Client: The target is Yfhj, from Bacillales, with this sequence: MNRNEQYERLAVILKEKNDVLNDSEAVTWVEVLWEDFETSLAKAGEPYPGEAKAFQYVIQQIDAYGAQLHLFQTKNEKFKHLMSKRNLH

The starting design is a 67-residue minibinder: MSPKEKREYYEDQLEFLEFLMEIVREAIKEAESPELKEKLRELKITIVIQINKAEADLALVDIEEEQ

Computed backbone of the complex, before any changes:
């Protein structure tokens, strides 16, 4: 399964938890959460641990606060920056 | 919990996780076996995940206070 197919599967899962996000927004949030994981590990000095770990991480974030993701854009500077780069409005 | 109590809880959690990160970094430097170094690096990854979760929880507290 390629990266885009993994994003699409995660976006379906996210939309099951969040009925405010449309398809494009859900995919964008999955990409943001995935990039957040990679960036956080790089800052801590760790190499990319593989797509299985990243997929599991995004599942965990969706479980924890997926229903509120549409509210995060204006409150968290990290996500605000990442979302604006992707033209999600 | 009140928003103030939630914020203090997650801020304390972040402080503790950053302290653990310092300990793990030092332990990796001192570890003599490749197996121990690997386990400590896995622990580091877990700490990163927990820091990210606590940061998201703080953002959610801020959202709740604005409503």
């Amino acid at each position: 399964m390629n990266r885009n197919e993994q994003y699409e599967r995660l976006a379906v899962i996210l939309k099951e938890k969040n009925d405010v996000l449309n398809d494009s927004e859900a995919v964008t949030w999955v990409e943001v959460l995935w990039e957040d994981f990679e960036t956080s590990l790089a800052k801590a000095g760790e190499p990319y641990p593989g797509e299985a770990k990243a997929f599991q991480y995004v599942i965990q974030q969706i479980d924890a606060y997926g229903a509120q993701l549409h509210l995060f854009q204006t409150k968290n500077e990290k996500f605000k920056h990442l979302m604006s780069k992707r033209n999600l409005h | 919990m009140s928003p103030k109590e939630k914020r203090e809880y997650y801020e304390d959690q972040l402080e503790f996780l950053e302290f653990l990160m310092e300990i793990v970094r030092e332990a990796i430097k001192e570890a003599e076996s490749p197996e121990l170094k690997e386990k400590l690096r896995e622990l580091k990854i877990t700490i990163v995940i927990q820091i990210n979760k606590a940061e998201a929880d703080l953002a959610l507290v801020d959202i709740e206070e604005e409503q």

Where do they meet?

Consultant: The binder's second helix lies along a mostly helical surface. At one end, binder Arg41 and Lys44 face Glu46 in a target loop. Binder Ile45, Val48 and Ile49 cover the area around target Phe37 and Leu41, and binder Asn52 reaches target Ser40 and Tyr57. Farther along, binder Ala56, Leu60 and Ile63 gather around target Phe72. All structures and binding effects discussed here are predicted, and none has been measured.

Client: Each trial edits the best binder so far, which we call the reference. What happens when Leu60 goes to Phe in the starting design?

Consultant: Predicted binding is reduced. Leucine rests against target Gln68 and Phe72, and phenylalanine keeps both partners. Hydrogen bonds to target Tyr65 appear nearby, but binder Ala56 loses contact with Phe72. The larger, stiffer ring may disturb the seating of the helix.

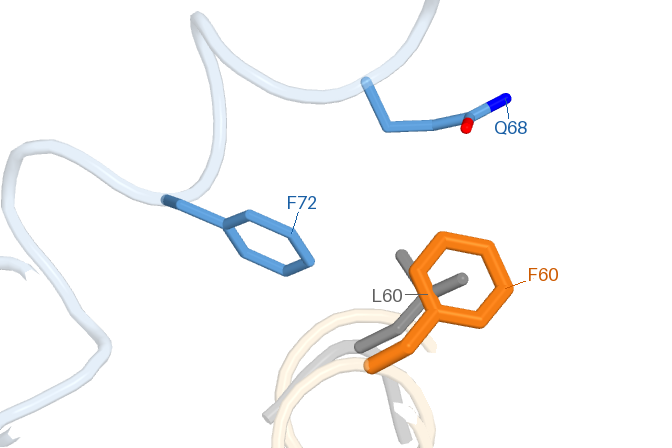
Binder Leu60 to Phe beside target Gln68 and Phe72, with the old side chain gray, the new one orange and target residues blue. Each close-up shows one of several predicted models, with close polar atoms joined by dashes; the text follows the consensus of the predictions, so the two can differ.

Client: What about Ile49 to Gln?

Consultant: That is a large predicted loss. Isoleucine lies against the rings of target Phe37 and Tyr57, whereas the glutamine variant cannot be placed reliably on the target. A polar amide probably suits this patch poorly, since burial takes away its hydrogen bonds to water.

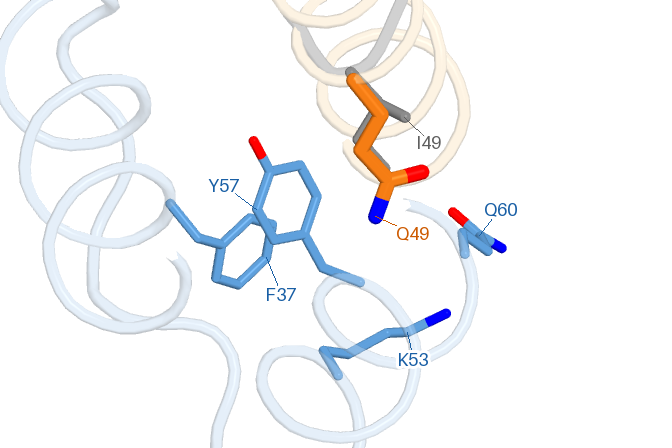
Binder Ile49 to Gln, with target Phe37, Lys53, Tyr57 and Gln60.

Client: And Val48 to Ala?

Consultant: Computed binding goes down sharply. Valine fits against target Ser40 and Leu41, and with alanine the binding arrangement becomes uncertain. Removing two methyl groups likely leaves a gap, so a nonpolar residue here also seems to need enough bulk.

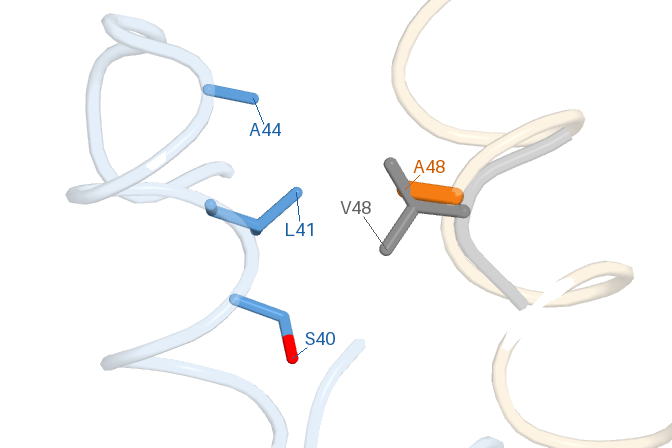
Binder Val48 to Ala near target Ser40, Leu41 and Ala44.

Client: How does Leu60 to Ala fare together with Glu66 to Asp?

Consultant: The pair is expected to reduce affinity greatly. In the reference, Leu60 touches target Gln68 and Phe72, and Glu66 forms a salt bridge with target Lys75. The variant has no dependable placement. Both side chains get shorter and could fall short of their partners, but this trial cannot divide the blame.

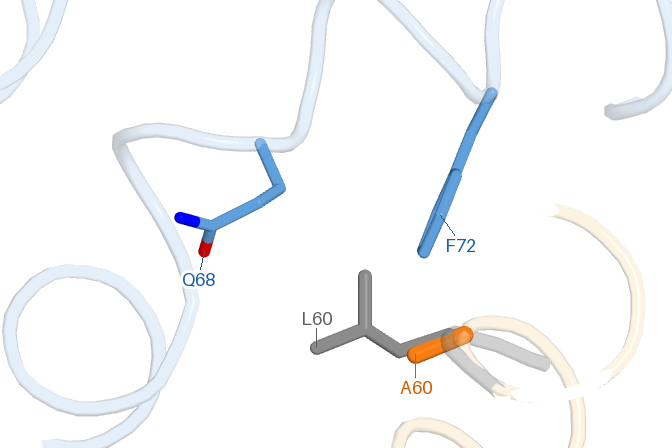
Binder Leu60 to Ala, with target Gln68 and Phe72.

Client: What comes of Asn52 to Trp with Ala56 to Pro?

Consultant: The modelled interaction gets weaker. Position 52 gives up hydrogen bonds to target Ser40 and Tyr57 for one to target Asp36, with the new ring against Asp36, Phe37, Tyr57 and Gln61. Proline keeps alanine's contacts with target Tyr65 and Phe72 and adds Phe79. The lost bonds, or proline's tendency to disrupt a helix, may outweigh the extra contact.

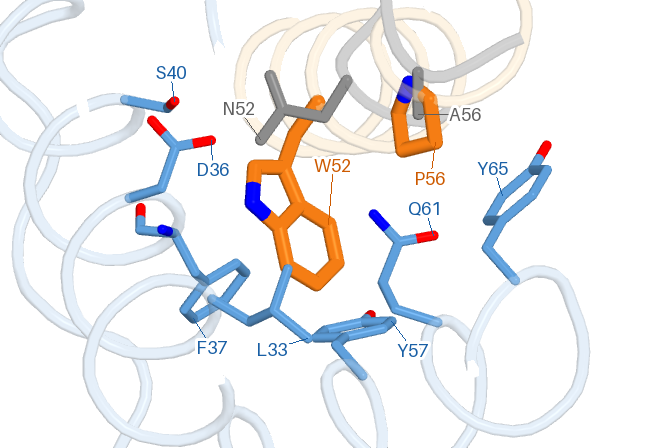
Binder Asn52 to Trp and Ala56 to Pro among target residues including Asp36, Phe37, Ser40, Tyr57 and Tyr65.

Client: What does Asp62 to Glu do?

Consultant: Predicted binding is essentially unchanged. Either acid only grazes target Lys75, so the extra length seems to find nothing useful.

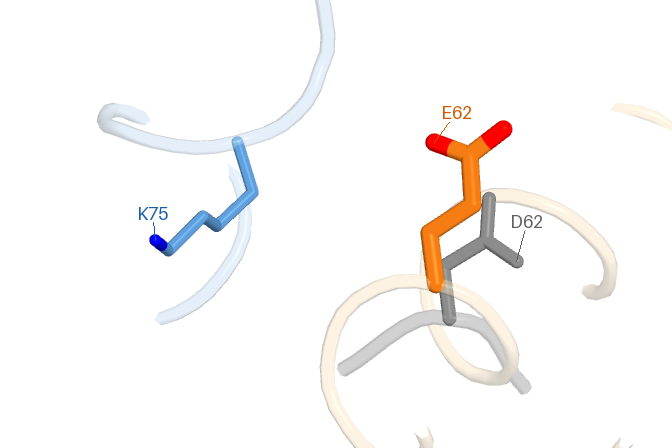
Binder Asp62 to Glu beside target Lys75.

Client: And Asn52 to Ala?

Consultant: Computed binding goes down. Alanine cannot make the side-chain hydrogen bonds to target Ser40 and Tyr57, and the binder's position becomes unclear. Along with the tryptophan trial, this suggests that a compact polar group suits those two hydroxyls.

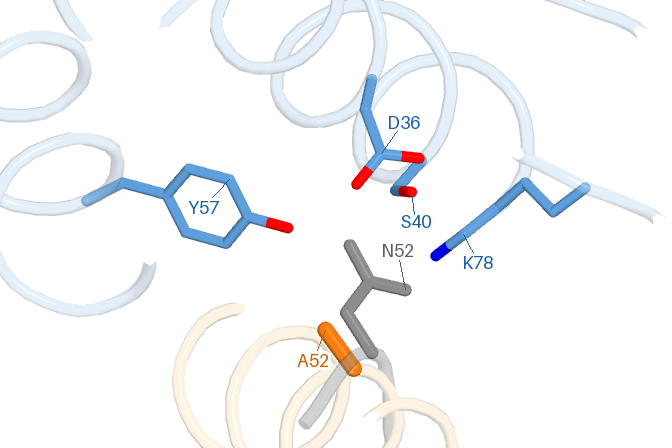
Binder Asn52 to Ala, with target Asp36, Ser40, Tyr57 and Lys78.

Client: How about Glu55 to Val?

Consultant: Expected affinity stays about level. Glutamate's salt bridge to target Lys78 disappears, and valine only brushes target Asn76. The bridge apparently contributes little, as is common where water competes for the charges.

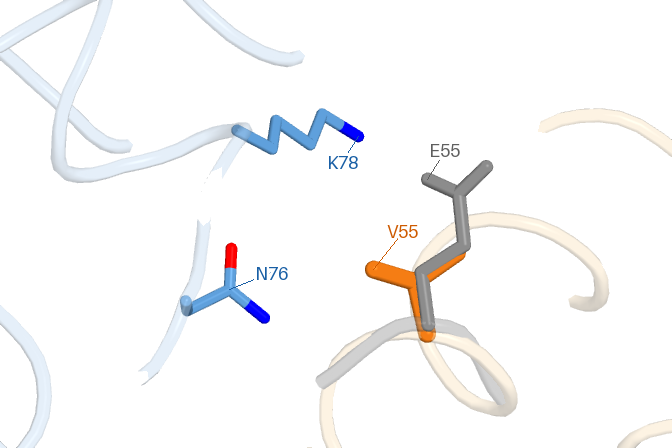
Binder Glu55 to Val near target Asn76 and Lys78.

Client: What is the result of Leu60 to Ile?

Consultant: There is no clear predicted gain or loss. Isoleucine loses contact with target Gln68 but stays against Phe72. A medium-sized aliphatic group beside that ring may be all this position needs.

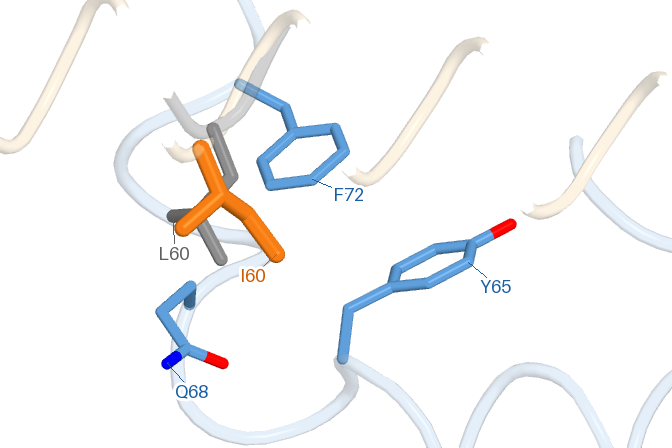
Binder Leu60 to Ile, with target Tyr65, Gln68 and Phe72.

Client: What about Ile45 to Leu plus Leu60 to Gln?

Consultant: Together they give a predicted loss. Ile45 originally meets target Leu41, and Leu60 meets target Gln68 and Phe72, but the variant's arrangement is too uncertain to describe. Altered branching at 45, added polarity at 60, or both could be responsible.

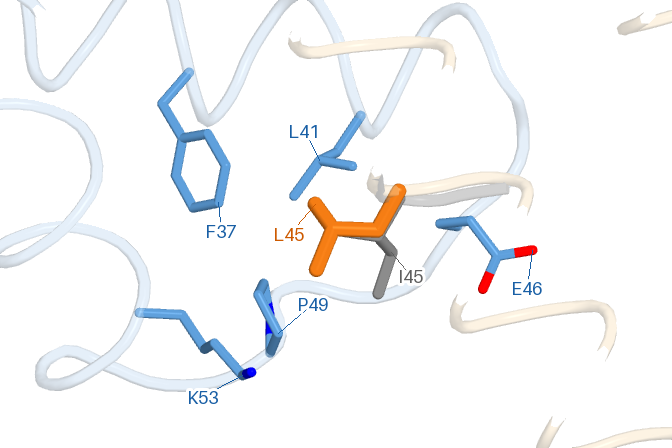
Binder Ile45 to Leu among target residues including Phe37, Leu41, Glu46 and Pro49.

Client: And Asp62 to Phe?

Consultant: Computed binding hardly moves. Aspartate has only a marginal contact with target Lys75, and phenylalanine finds no lasting partner. A large hydrophobic group presumably offers little without a surface to cover.

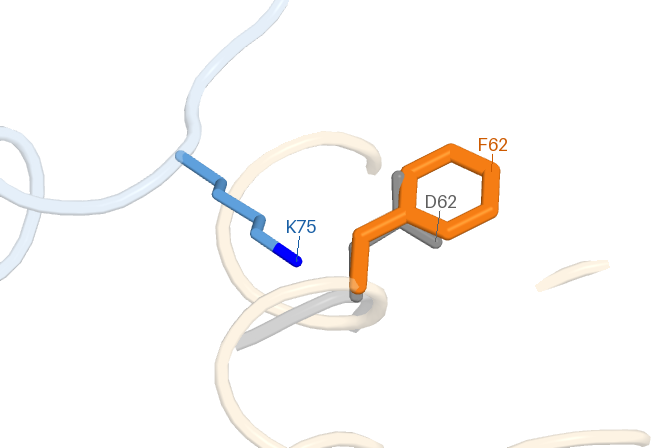
Binder Asp62 to Phe, with target Lys75.

Client: What happens with Glu15 to Ala, in the first helix?

Consultant: The modelled interaction is about as strong as before. Neither side chain makes sustained contact with the target, which fits that result. The starting design is still the reference.

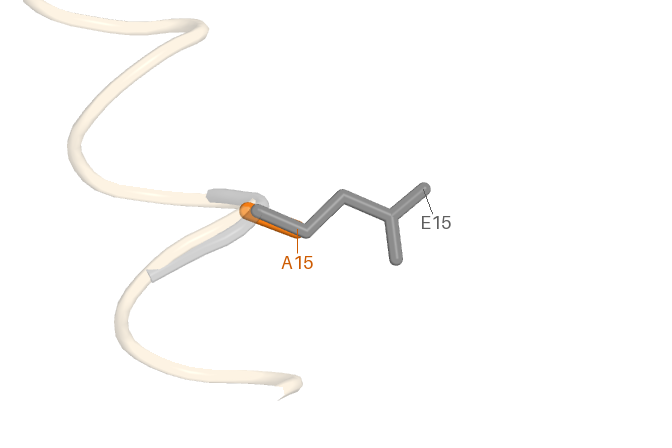
Binder Glu15 to Ala, with no target residue close enough to draw.

Client: How does Ala56 to Phe fare?

Consultant: It is expected to enhance affinity greatly, and this design becomes the reference. Alanine touches target Tyr65 and Phe72, while phenylalanine also reaches Leu33 and Phe79. The ring seems to fill a hydrophobic, largely aromatic pocket that a methyl group leaves mostly empty. Binder Asp57 and the backbone of binder Lys53 also gain hydrogen bonds to Tyr65. The predicted gain comes even though target Lys75 loses its contact with binder Ile63 and its salt bridge with binder Glu66.

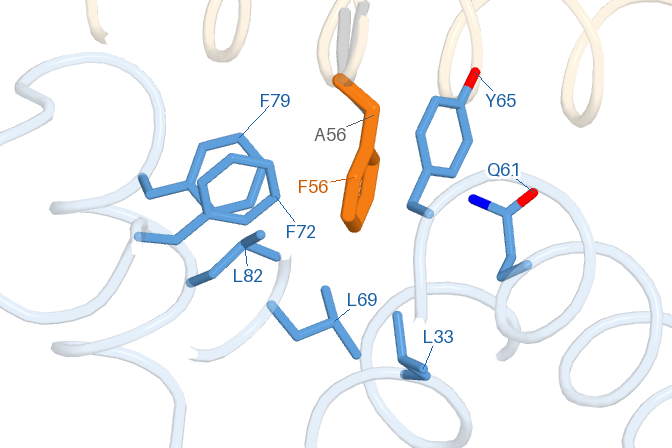
Binder Ala56 to Phe among target residues including Leu33, Tyr65, Phe72 and Phe79.

Client: With Phe56 in place, what does Ala59 to Gly do?

Consultant: Predicted binding is about the same, and the edit is not kept. Alanine lies against target Phe72 and Phe79, whereas glycine only skims target Phe72 and Asn76. That methyl group appears dispensable.

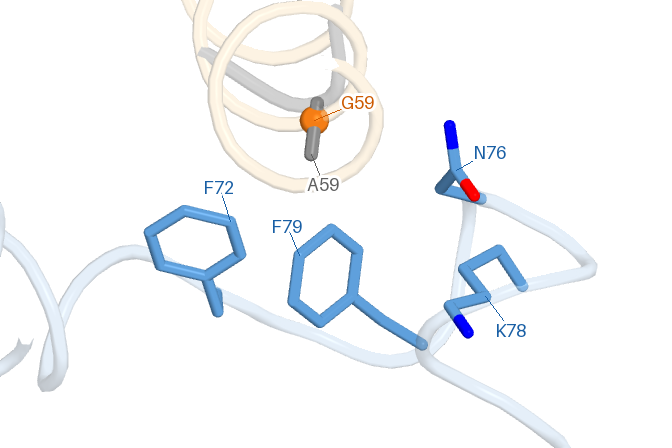
Binder Ala59 to Gly, with target Phe72, Asn76, Lys78 and Phe79.

Client: And Lys44 to Gln combined with Ala59 to Gly?

Consultant: The modelled interaction gets weaker, so the reference stands. Glutamine preserves lysine's hydrogen bond to the backbone of target Ala44, but loses the salt bridge to target Glu46 and the close fit against both residues. Glycine again makes only faint contacts. Since the glycine edit alone is about neutral, the loss probably comes from position 44 letting go of Glu46.

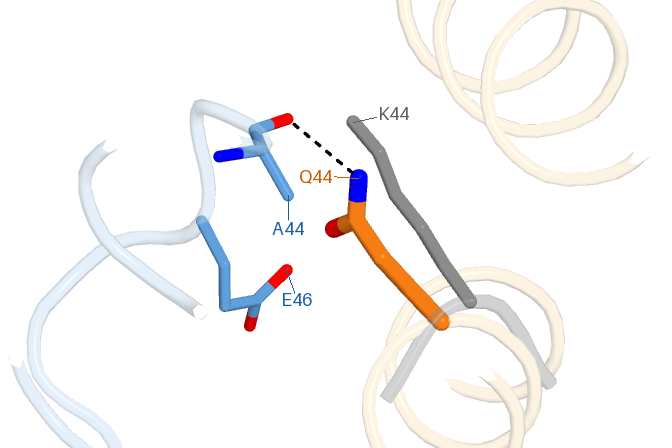
Binder Lys44 to Gln beside target Ala44 and Glu46.

Client: What about Arg41 to His with Glu55 to His?

Consultant: Computed binding goes up, and both edits enter the reference. Arginine simply leans on target Glu46, while His41 keeps that contact and adds a hydrogen bond. Binder Ile45 also gains contact with target Glu46 and Pro49. Position 55 has no stable target partner either just before or after this edit. A closer fit at the loop through His41 is therefore plausible, although neither edit is tested alone.

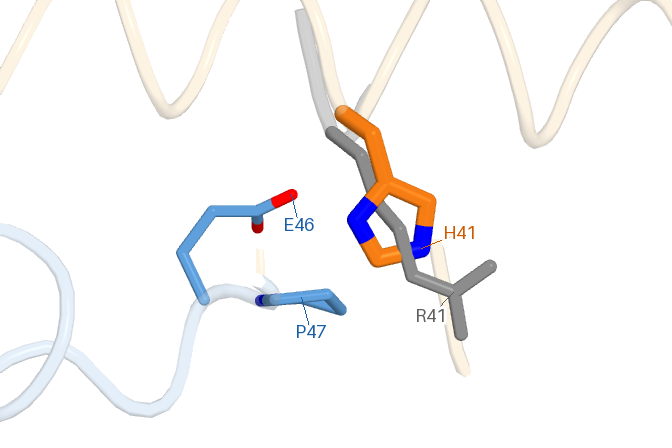
Binder Arg41 to His, with target Glu46 and Pro47.

Client: What comes of Lys53 to Arg and Asp57 to Leu?

Consultant: Predicted binding is reduced, and neither is carried forward. Both original residues touch target Tyr65 and hydrogen-bond to it, Lys53 through its backbone. Arginine meets target Ala64 instead, and leucine stays against Tyr65 without a hydrogen bond. Binder Leu60 also loses Tyr65, and binder Ile45 loses target Glu46. The tyrosine may need polar partners as well as cover for its ring, but the two edits cannot be separated.

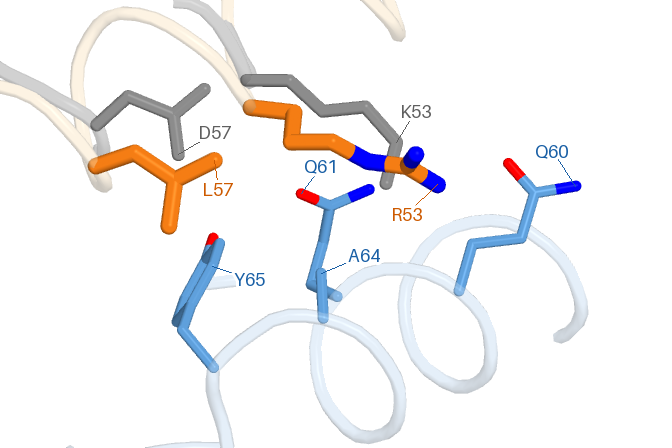
Binder Lys53 to Arg and Asp57 to Leu, with target Gln60, Gln61, Ala64 and Tyr65.

Client: And Lys44 to His?

Consultant: This is a predicted gain, and the edit joins the reference. Lysine's salt bridge to target Glu46 and its hydrogen bond to the backbone of target Ala44 give way to a ring that rests against both residues and hydrogen-bonds to Glu46. Binder His41 also reaches target Pro47, and binder Asn52 adds a hydrogen bond to target Asp36. Taken with the glutamine trial, this suggests that engaging Glu46 matters, even without a salt bridge.

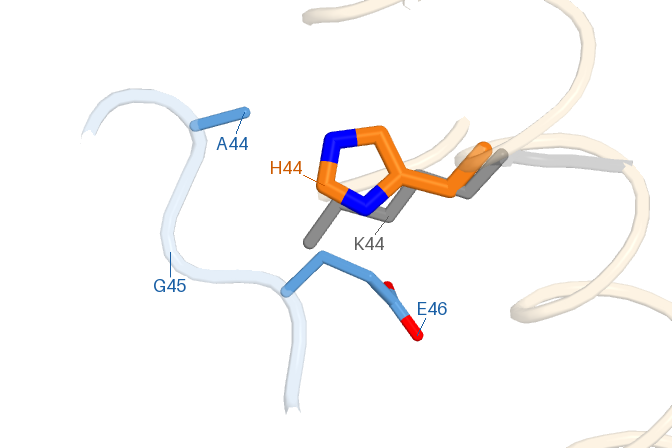
Binder Lys44 to His beside target Ala44, Gly45 and Glu46.

Client: How does Arg25 to Asn fare with Phe56 to Tyr?

Consultant: Expected affinity is roughly unchanged, so the reference stays. In the first helix, Arg25 hydrogen-bonds to the backbone of target Ala44, which asparagine scarcely reaches. Tyrosine retains target Leu33, Tyr65 and Phe79, trades Phe72 for Gln61, and hydrogen-bonds to target Asp36 and Tyr57. Those bonds may only repay the cost of burying a hydroxyl, or the two edits may offset each other.

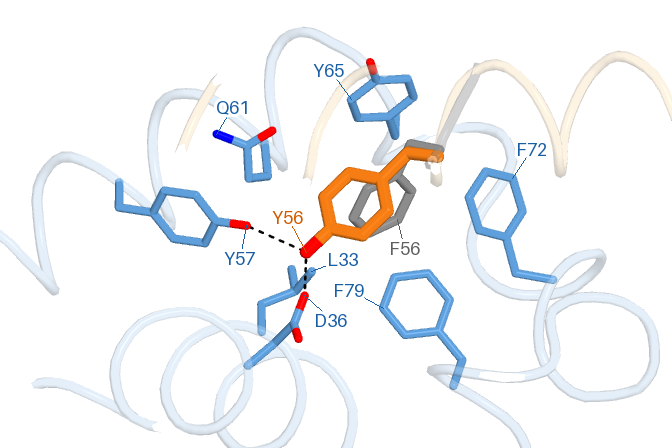
Binder Phe56 to Tyr among target residues including Leu33, Asp36, Tyr57, Tyr65 and Phe79.

Client: Which design is best overall?

Consultant: The one carrying Arg41 to His, Lys44 to His, Glu55 to His and Ala56 to Phe. Its predicted binding is greatly improved over the start, and its interface is modelled with confidence. Its sequence is: MSPKEKREYYEDQLEFLEFLMEIVREAIKEAESPELKEKLHELHITIVIQINKAHFDLALVDIEEEQ

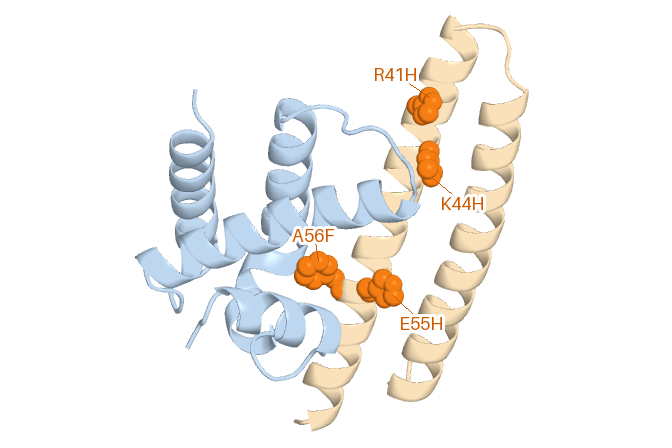
The whole final complex, with the target pale blue, the binder pale orange and the side chains that differ from the start as orange spheres.

Client: So what does this target want from a binder?

Consultant: The predictions favor a helix with a well-filled hydrophobic face. They prefer an aromatic ring at binder position 56, reaching target Leu33, Tyr65, Phe72 and Phe79, with phenylalanine the best supported choice. They also favor branched nonpolar residues at 48 and 49, over target Leu41, Phe37 and Tyr57, and leucine or isoleucine at 60, beside target Phe72.

Among polar contacts, they favor binder Asn52 for target Ser40 and Tyr57, and binder His44 for target Glu46. Binder His41 and Ile45, and the hydrogen bonds from binder Lys53 and Asp57 to target Tyr65, look worth keeping, though that evidence comes from paired edits.

On the binder, the predictions argue against alanine at 48 or 52, glutamine at 49 and phenylalanine at 60. Less directly, they discourage glutamine at 44, a small or polar residue at 60, and tryptophan at 52 paired with proline at 56. The single edits at 15, 55, 59 and 62 make little computed difference, so the aromatic pocket, the neighboring hydrophobic patch and the target's Glu46 loop deserve attention first.